The target is a bacterial peptidase A2 domain-containing protein: MPNITTFSTGAPYIYLSIFVAADNNTLHEFDAIFDTGAPRTEFSDTALQYAGFLSATKPVILKNGLQTQKYGKIILPQIQVCGHSIGNLEVFVSHFEKSWGIDALIGLDFLRQFKVEIDYSKGCITSDTLPFVTK

The starting nanobody, numbered sequentially along its chain, is: QVQLVESGGGLVQAGGSLRLSCAASGSVDSIKEMGWYRQAPGKQRELVAAIKIYFPEKYGDFVKGRFTISRGNAKNTVYLQMNSLSVEDTAVYYCAAKLRGRPPSDPGYWGQGTQVTVSS

All structures and binding effects here are computed rather than measured, and may be mistaken.

The predicted affinity of the first candidate, R102S, comes out even with the start. In CDR3, Arg102 only grazes target Tyr50, and serine, in a shifted pose, only grazes target Glu29. Neither seems to contribute much, and the arginine stays.

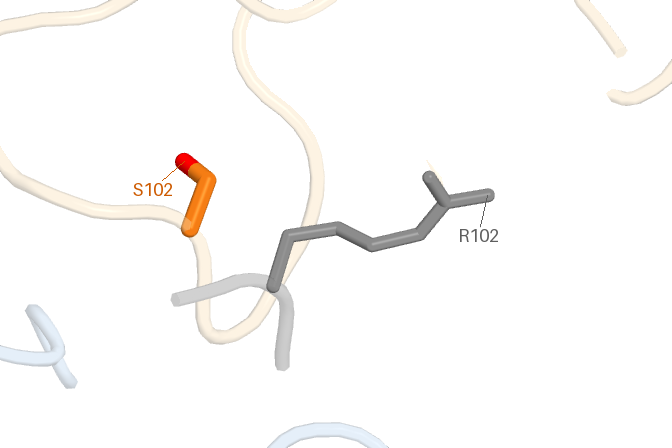
R102S, with the old binder overlaid on the new pose: old side chain gray, new orange, and no target residue (blue elsewhere) near enough to draw. Dashes in these pictures mark polar contacts in a single prediction; the text counts only contacts that most of the models share.

In a word, the prediction for K52N is worse, and by a wide margin. Lys52 in CDR2 forms a salt bridge with target Asp31, and with neutral asparagine the binder cannot be placed reliably. The charge probably anchors the loop, so we keep lysine.

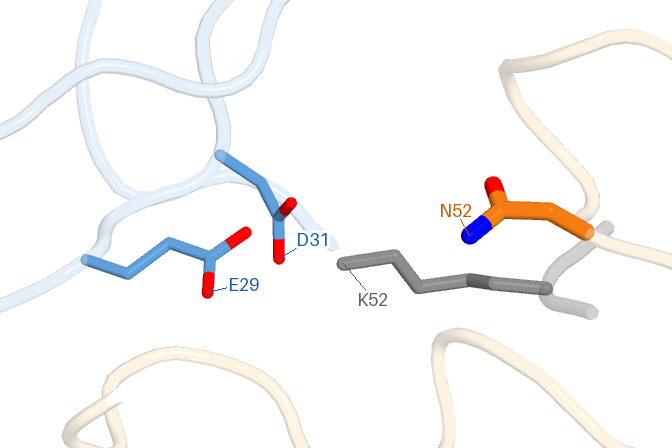
K52N beside target Glu29 and Asp31.

Relative to the start, G101Y is predicted to make a better binder, and it is carried forward. The CDR3 glycine hardly reaches target Tyr50, whereas tyrosine lies against the target's helical Thr46, Ala47 and Tyr50 and hydrogen-bonds to its Asp103. Covering that surface plausibly helps, though the pose also shifts: binder Arg100 gains a salt bridge to target Asp31, while binder Lys58 loses its bridge to target Glu29.

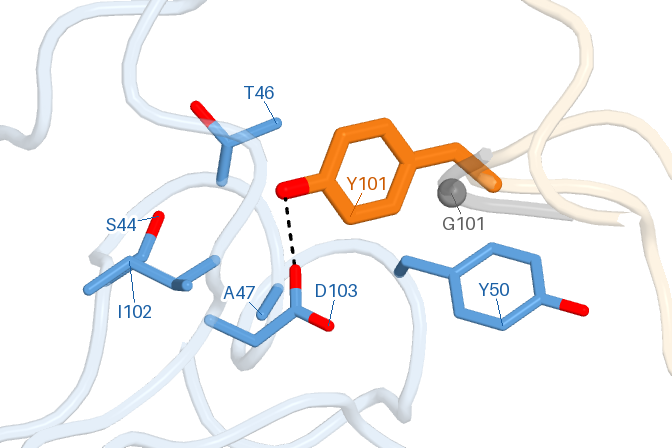
G101Y, overlaid in the new pose, with target Thr46, Ala47, Tyr50 and Asp103.

Modelled binding under P104Y is preserved. Neither residue at this CDR3 position holds a contact with the target, and although binder Lys58 regains target Glu29, the mutation is not kept.

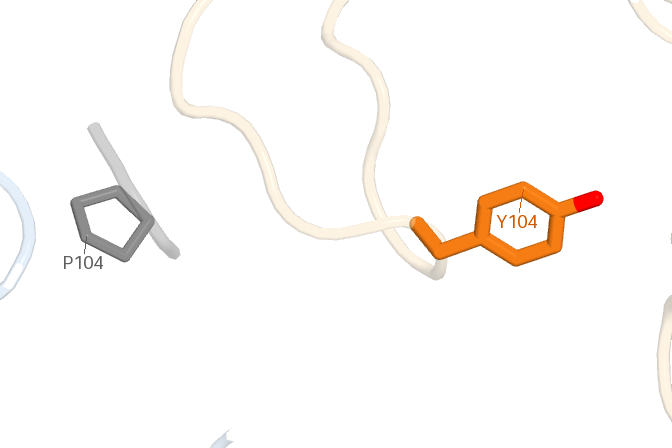
P104Y, overlaid in the new pose, with no target residue close enough to draw.

The calculations indicate that K98R favors complex formation, so it joins G101Y. Lys98 in CDR3 has no lasting partner, but arginine pairs with target Glu29, perhaps through its longer reach. Binder Arg100 meanwhile leaves target Asp31 and moves its hydrogen bond from the backbone of target Gly101 to that of target Ile102.

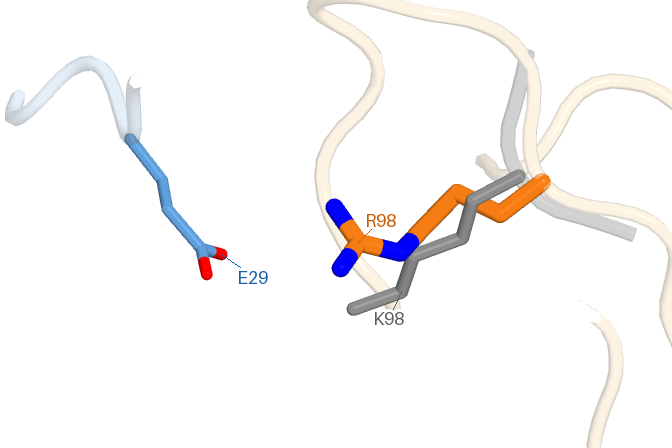
K98R with target Glu29.

K58R+P104I is expected to bind more tightly than the best design so far, and both mutations are adopted. In CDR2, position 58 goes from brushing target Glu29 to no stable contact. Ile104, unlike the proline, nestles against target Phe19, Leu27 and Glu29 and makes a main-chain hydrogen bond with Leu27. That looks like the source of the gain, although this candidate cannot separate the mutations.

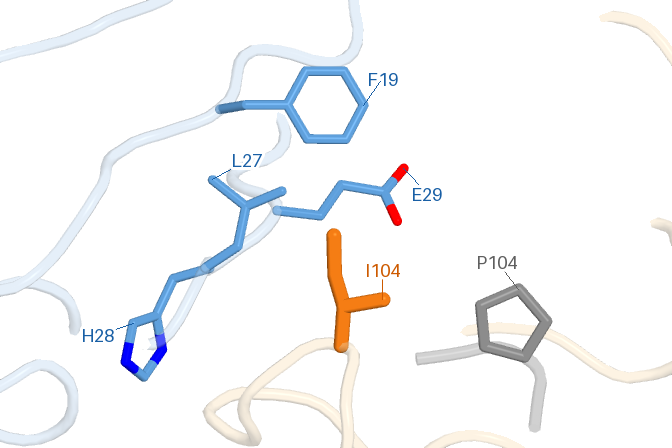
P104I, overlaid in the new pose, with target Phe19, Leu27, His28 and Glu29.

The computed affinity of K32L+R102T comes out behind the best design so far. Lys32 in CDR1 bridges to target Asp31 and hydrogen-bonds to the backbone of target Glu29, and leucine can do neither. Position 102 merely trades a glancing contact with target His28 for one with Tyr50, so I suspect the lost lysine. Both mutations are dropped.

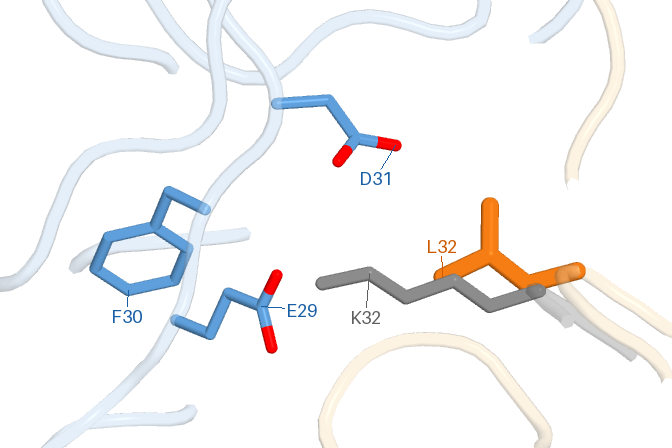
K32L beside target Glu29, Phe30 and Asp31.

My word for the prediction on R98K+I104V is neutral, and neither is kept. Valine retains isoleucine's contacts and adds target His28. Lys98 now reaches target Glu29 as arginine does, which suggests that the bridge matters more than which residue supplies it.

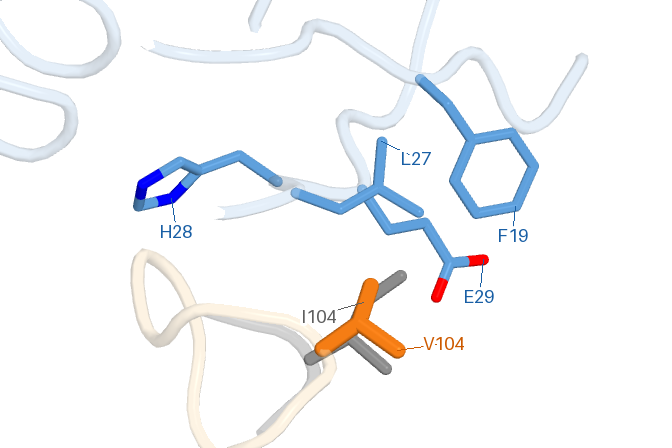
I104V with target Phe19, Leu27, His28 and Glu29.

Relative to the best design so far, Y54G+I104P makes a poorer binder in the model. Tyr54 in CDR2 rests on target Ala11, Pro12 and Tyr15, a patch that glycine only skims. Pro104 gives up the hydrophobic contacts and the backbone bond to target Leu27. Either loss could explain the decline.

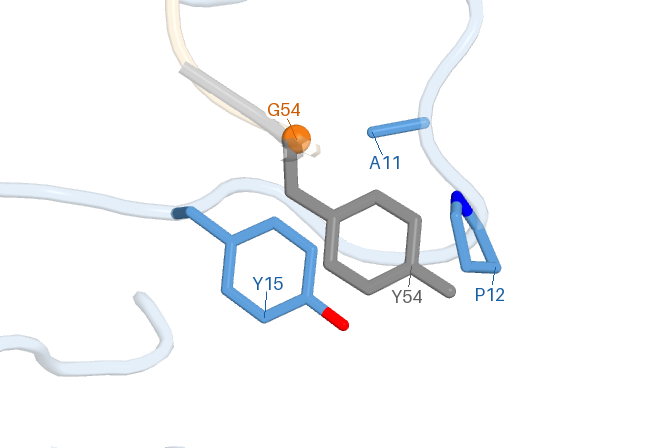
Y54G with target Ala11, Pro12 and Tyr15.

Predicted binding under Y54F+R100G is severely impaired. Phe54 keeps the tyrosine's contacts, but Gly100 in CDR3 loses arginine's salt bridge to target Asp103 and its hydrogen bond to the backbone of target Ile102. Binder Glu33 also ends up near the like-charged target Glu29. Losing the arginine is the likelier cause, though neither mutation is tested alone.

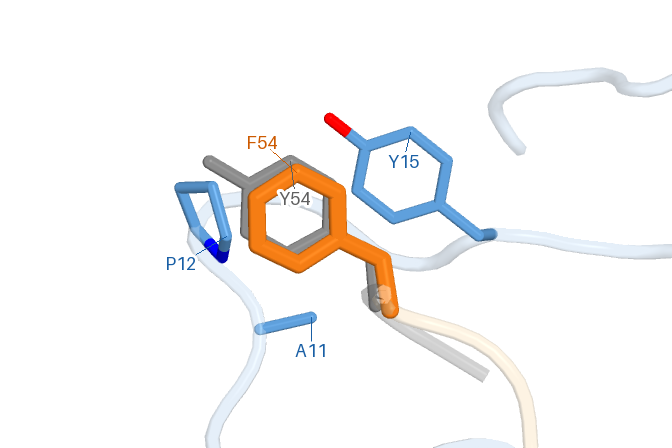
Y54F with target Ala11, Pro12 and Tyr15.

The calculations indicate that K52G strongly disfavors complex formation. Lys52 by now bridges both Glu29 and Asp31 of the target, and glycine holds neither. Together with K52N, this argues for a long, positive side chain facing that acidic strand.

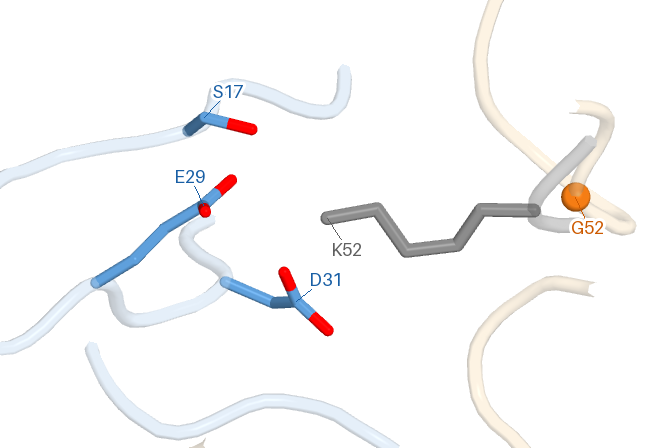
K52G beside target Ser17, Glu29 and Asp31.

I104V alone is probably indistinguishable in predicted affinity from the best design so far. Valine again meets target Phe19, Leu27 and Glu29, adds His28 and preserves the backbone bond. The smaller branched side chain appears sufficient, but Ile104 stays.

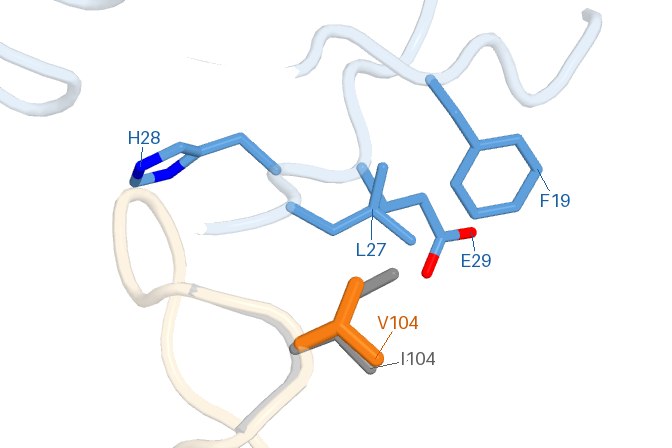
I104V against target Phe19, Leu27, His28 and Glu29.

The modelled affinity of P56V comes out behind. Pro56 in CDR2 sits against target Phe7 and Ser8, while valine meets Thr6 and Phe7. Nearby, binder Lys52 loses its bridge to target Glu29 and binder Phe55 loses target Ser17, so proline may hold the loop in a shape that suits its neighbors.

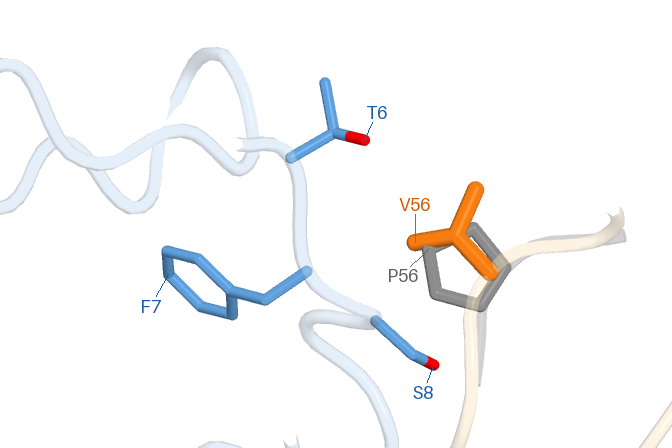
P56V with target Thr6, Phe7 and Ser8.

In a word, R102S+I104P is predicted to be worse. Ser102 sheds only a faint contact with target His28, whereas Pro104 lets go of target Phe19 and Leu27. Since R102S was neutral in the starting design, proline is the probable cause, perhaps because it has no backbone NH to offer the target strand.

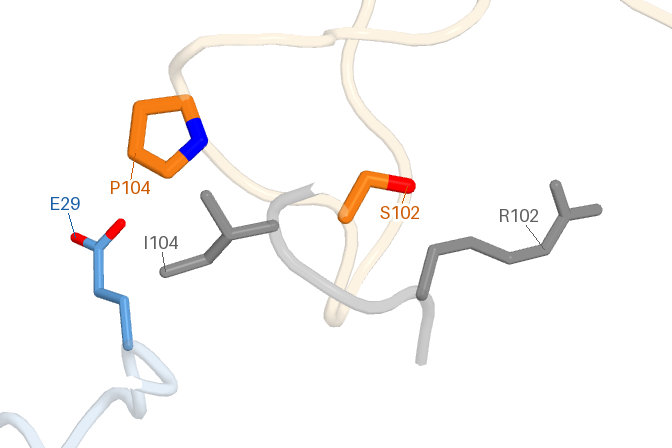
R102S+I104P, overlaid in the new pose, with target Glu29.

Relative to the best design so far, K32N is expected to give a poorer binder. Asparagine hydrogen-bonds to target Asp31, but lysine's salt bridge and its bond to the backbone of target Glu29 are gone. Polarity alone seems not to replace charge and reach, which also fits the leucine candidate.

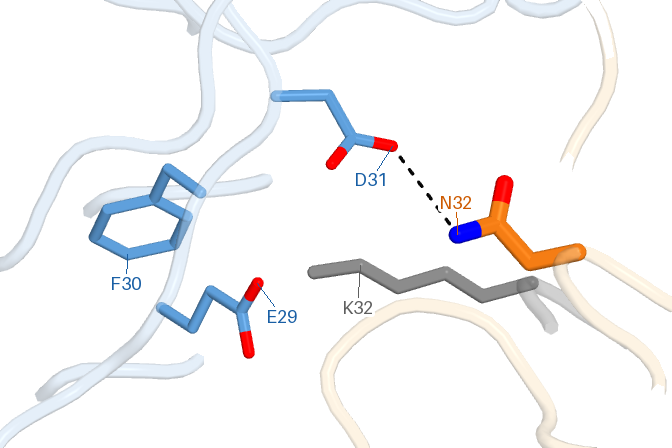
K32N beside target Glu29, Phe30 and Asp31.

The best design overall carries K58R+K98R+G101Y+P104I, has a confidently modelled interface, and is predicted to bind far better than the start: QVQLVESGGGLVQAGGSLRLSCAASGSVDSIKEMGWYRQAPGKQRELVAAIKIYFPERYGDFVKGRFTISRGNAKNTVYLQMNSLSVEDTAVYYCAARLRYRPISDPGYWGQGTQVTVSS

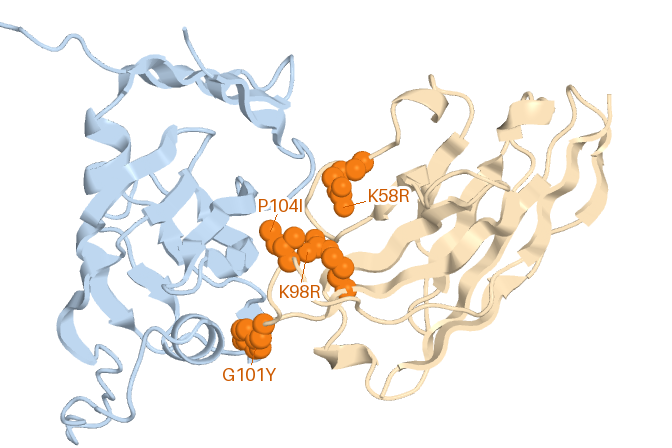
The final complex, target pale blue and binder pale orange, with side chains that differ from the start as orange spheres.

The predictions favor a binder that meets this target's acidic residues with long, positive side chains. Binder Lys32, Lys52 and Arg98 surround target Glu29 and Asp31, and binder Arg100 pairs with target Asp103. Lysine appears to serve at 98 too, provided it makes the bridge.

Around those charges, the models favor rings and hydrophobic side chains. In CDR2, Tyr54 and Phe55 cover the target around Tyr15, and Pro56 meets target Phe7. In CDR3, Tyr101 lies on the target helix, Pro103 meets target Thr26 and His28, and isoleucine or valine at 104 joins the target strand at Leu27.

Binder positions 58 and 102 make little contact in the final model. The changes to avoid, by these predictions, are removing the charge at 32 or 52, putting valine at 56 or leaving glycine at 101, and probably also glycine at 54 or 100 and proline or tyrosine at 104.